Engineer: How does an antibody cover a surface that mixes exposed aromatic rings with acidic side chains and open backbone groups? That is the problem posed by this site on a DUF6876 domain-containing protein from the Bacteroidota/Chlorobiota group.

The target sequence is: MNSAKEIKDNLNLFTGTEHYYQHPFGIMYTDGIKFLADSCACYWLIDAVASWQYDEKVKQEEFQVYKLKVNEDKSAILNIEDGNYNIIQTQEIDFTDFPLEEIQLWFTNNVLYLPSEH

The starting antibody Fv is: VH: EVQLVQSGAEVKKPGASVKVSCKASGYTFTHHLIHWVRQAPGQGLEWIGYIAPFNGLTTYARKFQGRVTMTADTSTSTVYMELSSLRSEDTAVYYCARYSYEPHTPFAYWGQGTLVTVSS VL: DVQVTQSPSSLSASVGDRVTITCRSSQSLTDGGVVASLSWYLHKPGKAPQLLIYEATTLASGVPDRFSGSGSGTDFTLTISSLQPEDFATYYCQQTFSLPLTFGQGTKVEIK

Co-folded model of the target and the binder:
């Protein structure tokens, strides 16, 4: 497992994707998301995004923003926003060992990606 | 160590319901989906559906829609699958399974299986 | 729905033989350049299925390297380069490309 600084530094290197990865819920994700999932052991975050596409409010938004914030007590909140900073759903997480204090992911056209990969 | 421990074998009559439990340990229960798969005697593996414990969302295979209900109890880290209106064709070993933690995709972690026998 | 079909349904082999099992998907699992979401399992009676291969070609942790996976598009293959006594079992392919998840009907590998 890389340090949080090493992970953050490497995330910035993903400015596009060479490969797409298929999730069975009908979404895809990019090389940057795969790197994040491998480095942070956070495939559960991809699963969460994919499952939220079956929520009536979330699935209606063409552009979605996923903001994960990890608290000092290792609890976390995943907020799902439209592209206008309105929170449309929230997932409370009792415990996570996610190594970063926060991360933001974007979702458009059934693709989950890092903002740097737009 | 990731473990999924299922409830014991059940014998049921046609028309009854069965509720199988799957208790998870060794990981953050609310991070991961739990899927259910069965195998009838002499048959292959058949996917039933999943539950997402963190938001309560479920999806079931069309064959089981209307007869299956999956629930999760986060206080006990346990998933339940209830199958109603049982028929003899529902006799099978029922498995709960979790997606692999590293790497993500296939089911690397399975419960030990629960035999459900439906007979007159 | 995406269906996967295995061939053969069964085969007889001896220890040391090379065994090849095929899995055909009703639609491409690699269109658009995606990594194929196809897995292979070993299943013995009374035990839970064991993951062997995922993403068509990647060996699962702890699985011997005599197992290998190949293929793309609609056609996939599991190969056991030198069959061992513990390899007599039923093998399943599974697509995880889209819901509903589907398994092949299985290939039983028996002692000749």
């Amino acid at each position: 497992m890389n340090s949080a600084k090493e992970i953050k530094d490497n995330l910035n290197l993903f400015t596009g994707t060479e490969h797409y990865y298929q999730h069975p819920f009908g979404i895809m994700y990019t090389d940057g998301i795969k790197f994040l999932a491998d480095s942070c052991a956070c495939y559960w975050l991809i699963d969460a995004v994919a499952s939220w596409q079956y929520d009536e409010k979330v699935k209606q938004e063409e552009f979605q923003v996923y903001k994960l914030k990890v608290n000092e007590d290792k609890s976390a909140i995943l907020n799902i926003e439209d592209g206008n900073y309105n929170i449309i759903q929230t997932q409370e997480i009792d415990f996570t060992d996610f190594p970063l204090e926060e991360i933001q992911l974007w979702f458009t056209n059934n693709v989950l990606y890092l903002p740097s990969e737009h | 160590e990731v473990q999924l421990v299922q409830s014991g074998a059940e014998v049921k009559k046609p028309g009854a319901s069965v509720k199988v439990s799957c208790k998870a340990s060794g990981y953050t229960f609310t991070h991961h989906l739990i899927h259910w798969v069965r195998q009838a005697p002499g048959q292959g593996l058949e996917w039933i559906g999943y539950i997402a414990p963190f938001n309560g969302l479920t999806t079931y295979a069309r064959k089981f829609q209307g007869r299956v209900t999956m629930t999760a109890d986060t206080s006990t880290s346990t998933v339940y699958m209830e199958l109603s209106s049982l028929r003899s064709e529902d006799t099978a070993v029922y498995y709960c399974a979790r997606y692999s933690y590293e790497p993500h995709t296939p089911f690397a972690y399975w419960g030990q299986g629960t035999l459900v026998t439906v007979s007159s | 729905d995406v269906q996967v079909t295995q061939s053969p349904s069964s085969l007889s082999a001896s220890v040391g033989d090379r065994v090849t099992i095929t899995c055909r998907s009703s639609q491409s699992l690699t269109d658009g350049g995606v990594v194929a979401s196809l897995s292979w399992y070993l299943h013995k009676p009374g035990k839970a299925p064991q993951l062997l291969i995922y993403e068509a070609t990647t060996l699962a942790s702890g699985v011997p390297d005599r197992f290998s996976g190949s293929g793309s598009g609609t056609d996939f293959t599991l190969t056991i380069s030198s069959l061992q006594p513990e390899d007599f079992a039923t093998y399943y392919c599974q697509q995880t490309f889209s819901l509903p998840l589907t398994f092949g009907q299985g290939t039983k590998v028996e002692i000749k």

Analyst: Rings generally suit nonpolar cover, while buried polar groups need hydrogen-bond partners. All structures and effects here come from computation, with nothing measured by experiment. Numbering is sequential along each chain.

Engineer: What does F to I at light-chain position 97 do?

Analyst: Computed binding stays about level, so the start remains the working design. The ring's packing and the backbone hydrogen bond to target Q22 give way to glancing contacts. The pose shifts and light-chain D31 engages that glutamine, which may compensate.

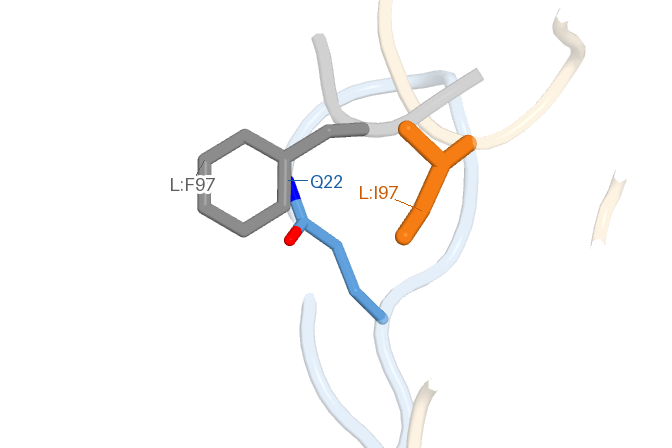
Light-chain F to I at position 97 beside target Q22, with the old side chain gray, the new orange and the target blue. Each close-up shows one of several predicted models, with close polar atoms joined by dashes; the description keeps to bonds found in a majority of the models.

Engineer: And heavy-chain F to H at position 54 with H to R at position 104?

Analyst: The modelled interface deteriorates sharply. Heavy-chain F54 lies against target A48, S51 and Q91, and heavy-chain H104 against target Y43, but the variant cannot be placed reliably. Greater polarity may disrupt that packing, though neither swap can be blamed alone.

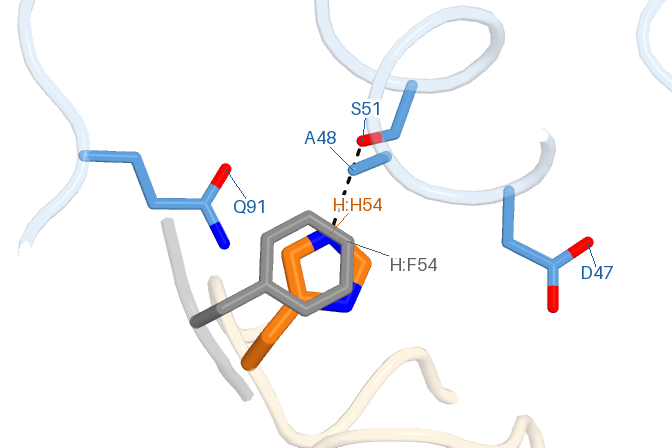
Heavy-chain F to H at position 54, with target D47, A48, S51 and Q91.

Engineer: What about heavy-chain L to I at position 33 with P to A at position 103?

Analyst: Computed binding goes up, and this becomes the working design. Isoleucine keeps leucine's contacts with target F25 and D47, while alanine grazes target Y43 where proline has no steady partner. Heavy-chain H31 gains target I93, and heavy-chain Y99 loses target P24. These small changes do not clearly explain the gain.

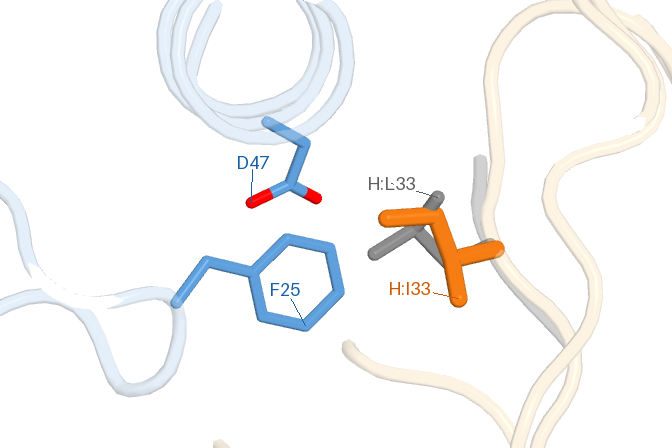
Heavy-chain L to I at position 33, with target F25 and D47.

Engineer: How does L to W at heavy-chain position 57 fare with V to T at light-chain position 35?

Analyst: The pair is expected to hurt. Tryptophan keeps target Y54 and adds D55, and threonine preserves valine's contacts. However, heavy-chain N55 loses its hydrogen bond to target S51 and its packing against W52, so the bulky ring may be displacing a useful neighbour.

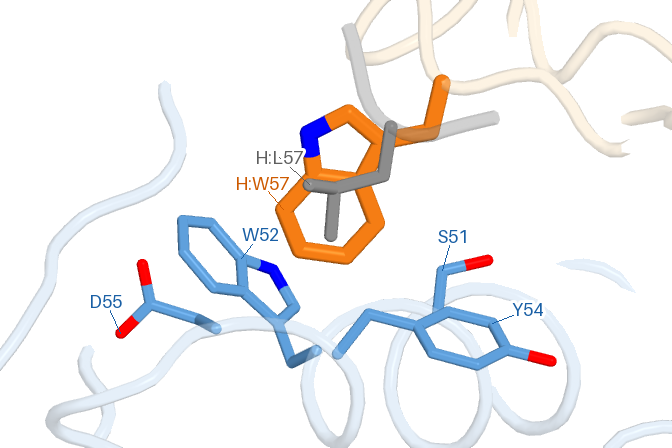
Heavy-chain L to W at position 57, with target S51, W52, Y54 and D55.

Engineer: And F to S at heavy-chain position 54?

Analyst: Computed binding goes down. Serine hydrogen-bonds to target Q91 but gives up the ring's packing across A48, S51 and Q91, and nearby contacts with target W52 and Y54 disappear. A polar bond apparently cannot replace broad cover of this helix.

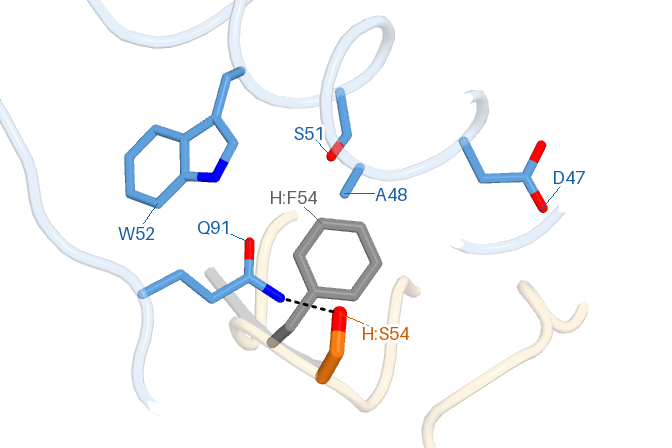
Heavy-chain F to S at position 54, with target A48, S51, W52 and Q91.

Engineer: What follows from H to F at heavy-chain position 31?

Analyst: The variant is inferior by the score. Phenylalanine retains histidine's contacts with target W44 and I93 and adds T96, so packing does not explain the drop. Losing the ability to hydrogen-bond may matter.

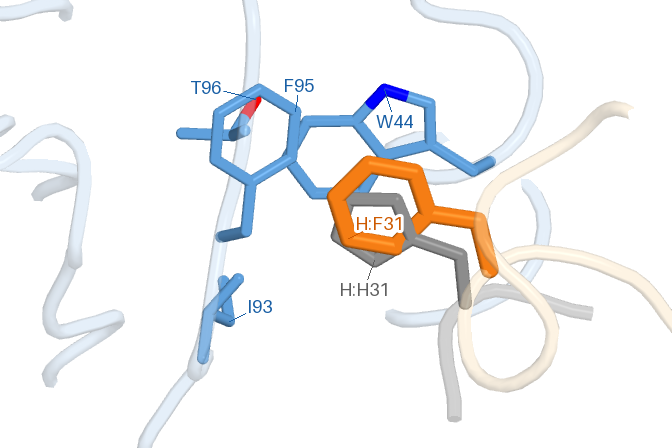
Heavy-chain H to F at position 31, with target W44, I93 and T96.

Engineer: And S to N at light-chain position 37?

Analyst: The modelled interface improves, and the swap is kept. Serine hydrogen-bonds to the backbone of target Q22, whereas asparagine only brushes that residue. Light-chain V34 also moves from target Y20 to H19. The gain belongs to this swap, but the contacts offer no clear reason.

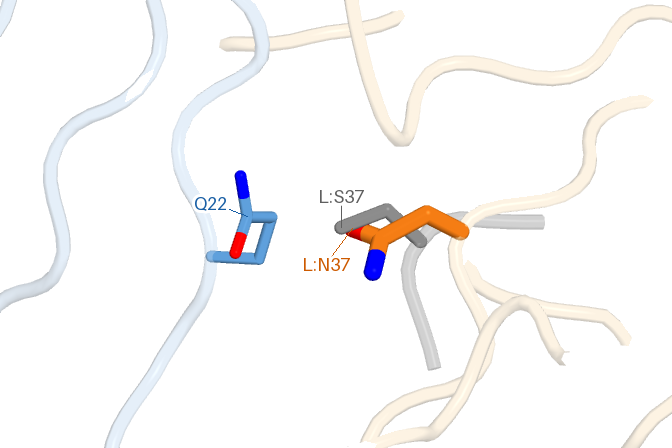
Light-chain S to N at position 37, with target Q22.

Engineer: What about heavy-chain T to Q at position 30 with H to Y at position 31?

Analyst: Computed binding hardly moves, and neither is kept. Where threonine skims target Q91, glutamine bonds to the backbone of target D94. Tyrosine keeps target W44, leaves I93, and bonds to T96 and the D97 backbone. The new hydrogen bonds may only repay the cost of displacing water.

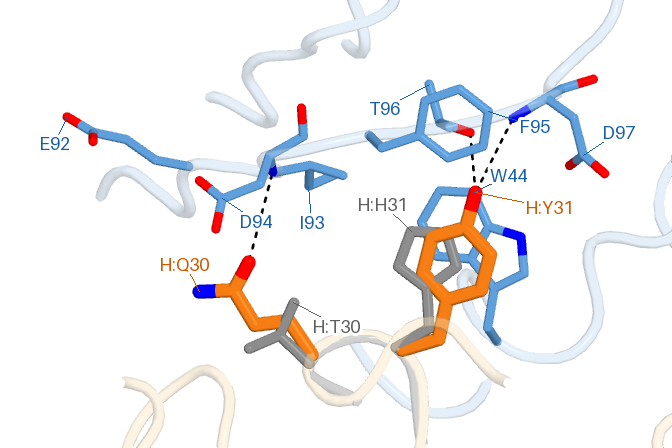
Heavy-chain T to Q at position 30 and H to Y at position 31, with target W44, D94, T96 and D97.

Engineer: And heavy-chain H to Q at position 31 with H to P at position 104?

Analyst: This variant is superior by the score, and both swaps join the working design. Glutamine stays on target W44 and trades I93 packing for a hydrogen bond to T96. Proline keeps target Y43 while releasing H23 and Y29. Heavy-chain T28 and T30 gain contacts with target F95, Q91 and E92. Their loop may sit better, though the two swaps' contributions cannot be separated.

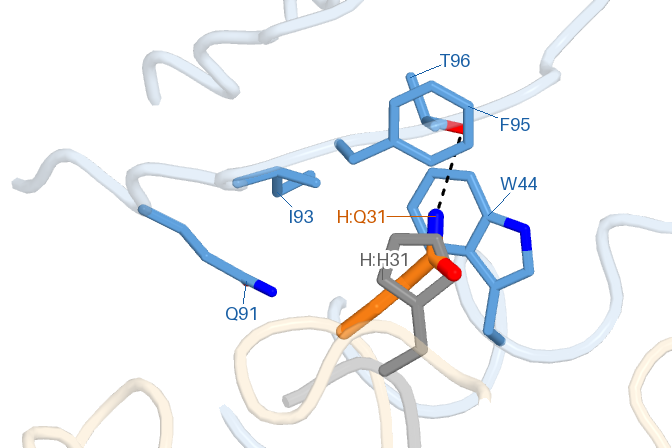
Heavy-chain H to Q at position 31, with target W44, I93 and T96.

Engineer: What does T to S at heavy-chain position 28 do?

Analyst: Predicted binding is about the same, so threonine stays. Both residues touch target F95 and bond to its backbone, and serine turns packing on target D94 into a hydrogen bond. The methyl group seems dispensable.

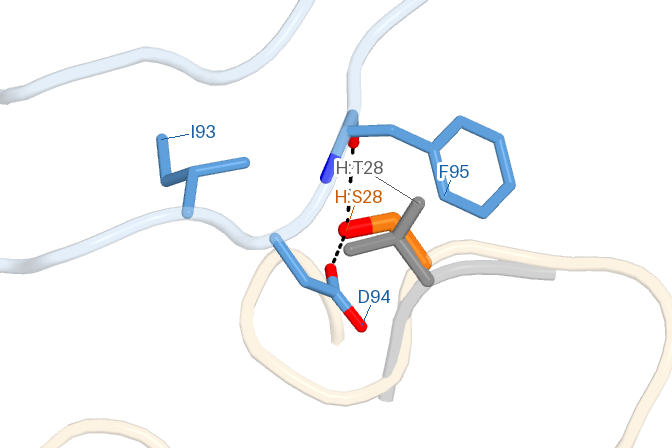
Heavy-chain T to S at position 28, with target I93, D94 and F95.

Engineer: And V to I at light-chain position 35?

Analyst: It is roughly equal by the score and is not adopted. Isoleucine keeps valine's contact with target Y21 and also reaches K34, whose flexible side chain may offer little extra burial.

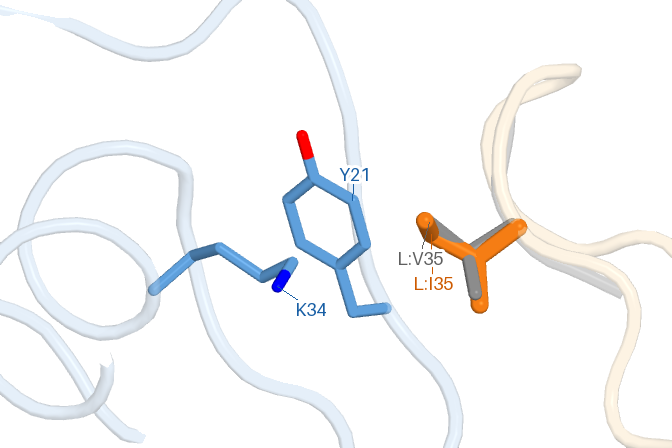
Light-chain V to I at position 35, with target Y21 and K34.

Engineer: How about Y to F at heavy-chain position 101?

Analyst: Computed binding holds steady, and tyrosine remains. It only skims target A41, C42 and Y43, and phenylalanine skims just A41, suggesting that the hydroxyl contributes little.

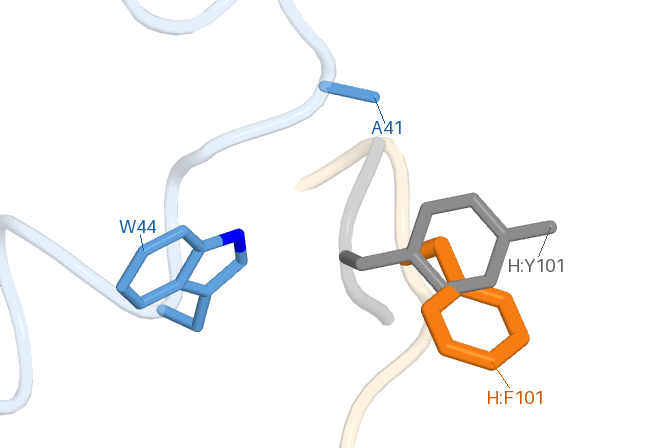
Heavy-chain Y to F at position 101, with target A41 and W44.

Engineer: And N to T at heavy-chain position 55 with F to G at light-chain position 97?

Analyst: The modelled interface deteriorates. Threonine still touches target W52 but lacks asparagine's hydrogen bond to S51. Glycine gives up packing on target Q22, and light-chain G32 and G33 lose their backbone bonds to target Y20. Either swap could be responsible.

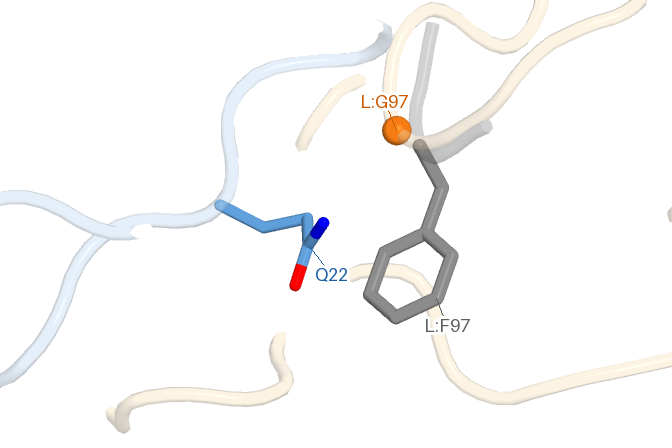
Light-chain F to G at position 97, with target Q22.

Engineer: What about E to K at heavy-chain position 102 with T to F at light-chain position 96?

Analyst: Computed binding goes down. Lysine rests on target Y43, which glutamate only grazes, and phenylalanine, like threonine, scarcely reaches target P24. Heavy-chain Y101 gains contacts, but heavy-chain T30, H32 and I33 lose theirs with target E92, W44 and D47, respectively. Loosening that loop may outweigh the gains.

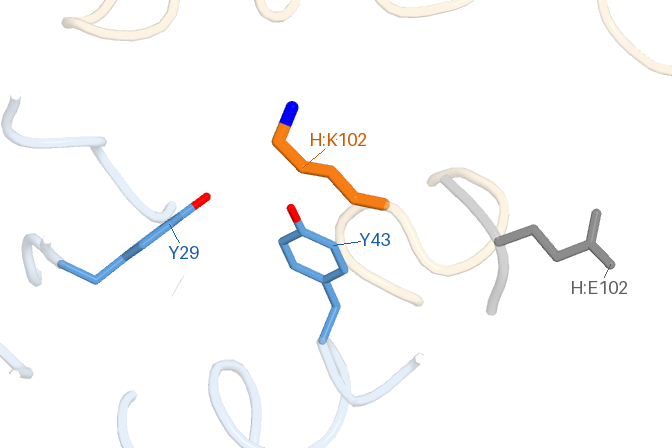
Heavy-chain E to K at position 102, with target Y29 and Y43 and the old binder laid onto the new pose.

Engineer: And T to W at heavy-chain position 59 with L to V at light-chain position 99?

Analyst: The pair is expected to be neutral and is left out. Tryptophan turns a faint contact with target Y54 into packing. Valine keeps target F25 and the backbone bond to P24 but no longer packs against that proline. The effects may cancel.

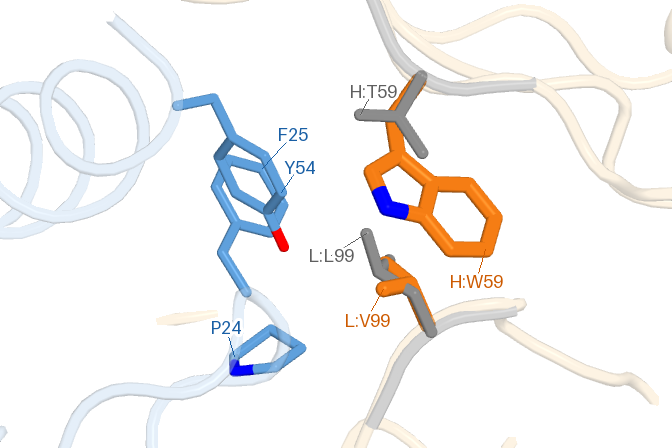
Heavy-chain T to W at position 59 and light-chain L to V at position 99, with target P24, F25 and Y54.

Engineer: How does heavy-chain Y to S at position 99 fare with Y to G at position 101?

Analyst: Computed binding changes little, so both tyrosines stay. Serine largely withdraws from target D47, while glycine replaces a loosely touching ring with backbone bonds to target Y43 and W44. Light-chain backbone bonds to target Y20 are lost, perhaps offsetting that closer approach.

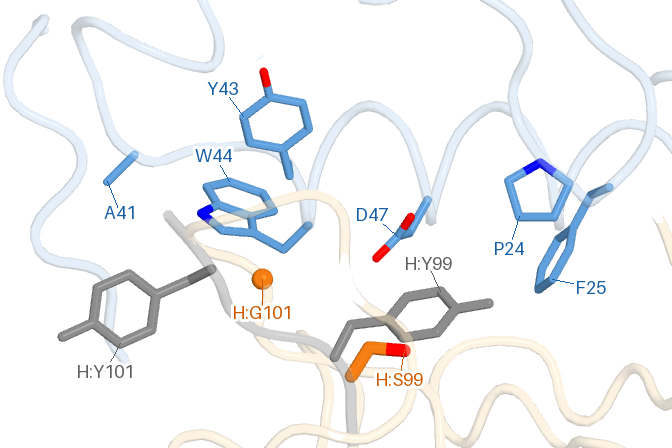
Heavy-chain Y to S at position 99 and Y to G at position 101, with target Y43, W44 and D47.

Engineer: And Y to N at heavy-chain position 99 with G to K at light-chain position 32?

Analyst: The variant is comparable by the score, and the working design stands. Asparagine hydrogen-bonds to target D47 in place of tyrosine's packing. Lysine loses glycine's backbone bond to target Y20 and makes only slight contact there, so this may be an even trade.

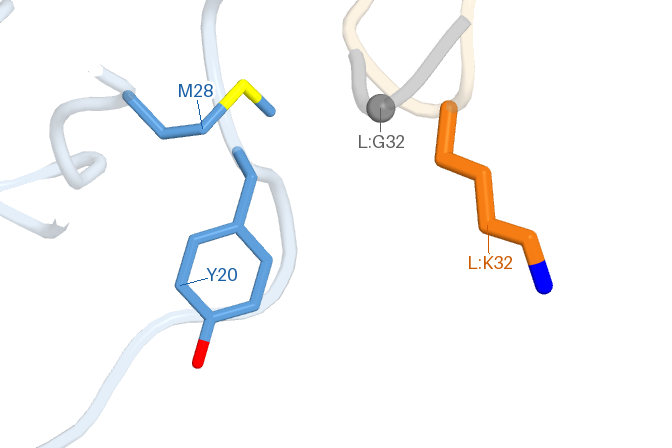
Light-chain G to K at position 32, with target Y20 and M28.

Engineer: Which design comes out best overall?

Analyst: The one carrying heavy-chain Q31, I33, A103 and P104 with light-chain N37. Its computed binding is far above the start's, and its interface is predicted with confidence.

Its sequence is: VH: EVQLVQSGAEVKKPGASVKVSCKASGYTFTQHIIHWVRQAPGQGLEWIGYIAPFNGLTTYARKFQGRVTMTADTSTSTVYMELSSLRSEDTAVYYCARYSYEAPTPFAYWGQGTLVTVSS VL: DVQVTQSPSSLSASVGDRVTITCRSSQSLTDGGVVANLSWYLHKPGKAPQLLIYEATTLASGVPDRFSGSGSGTDFTLTISSLQPEDFATYYCQQTFSLPLTFGQGTKVEIK

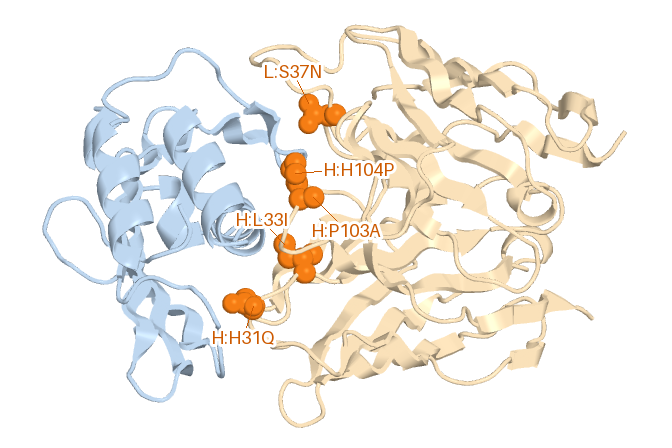
The whole final complex, with the target pale blue, the binder pale orange and side chains that differ from the start as orange spheres.

Engineer: What does this target want from a binder?

Analyst: The predictions favor phenylalanine at heavy-chain position 54 over the helix around target A48, with heavy-chain N55 bonding to target S51 and a moderately sized leucine at heavy-chain position 57. They favor glutamine at heavy-chain position 31, between target W44 and T96, together with heavy-chain P104 on target Y43. Heavy-chain I33, against target F25 and D47, is likewise supported only as a pair with heavy-chain A103. In the light chain, they favor N37 and accommodate hydrophobic residues at positions 97 and 99, along target Q22 to F25.

They disfavor serine at heavy-chain position 54, phenylalanine at heavy-chain position 31, and the combinations that break the bond to target S51 or put positive charge at heavy-chain position 102 or 104. Extra contacts alone often leave computed binding unchanged, so each swap needs weighing against what its neighbours lose.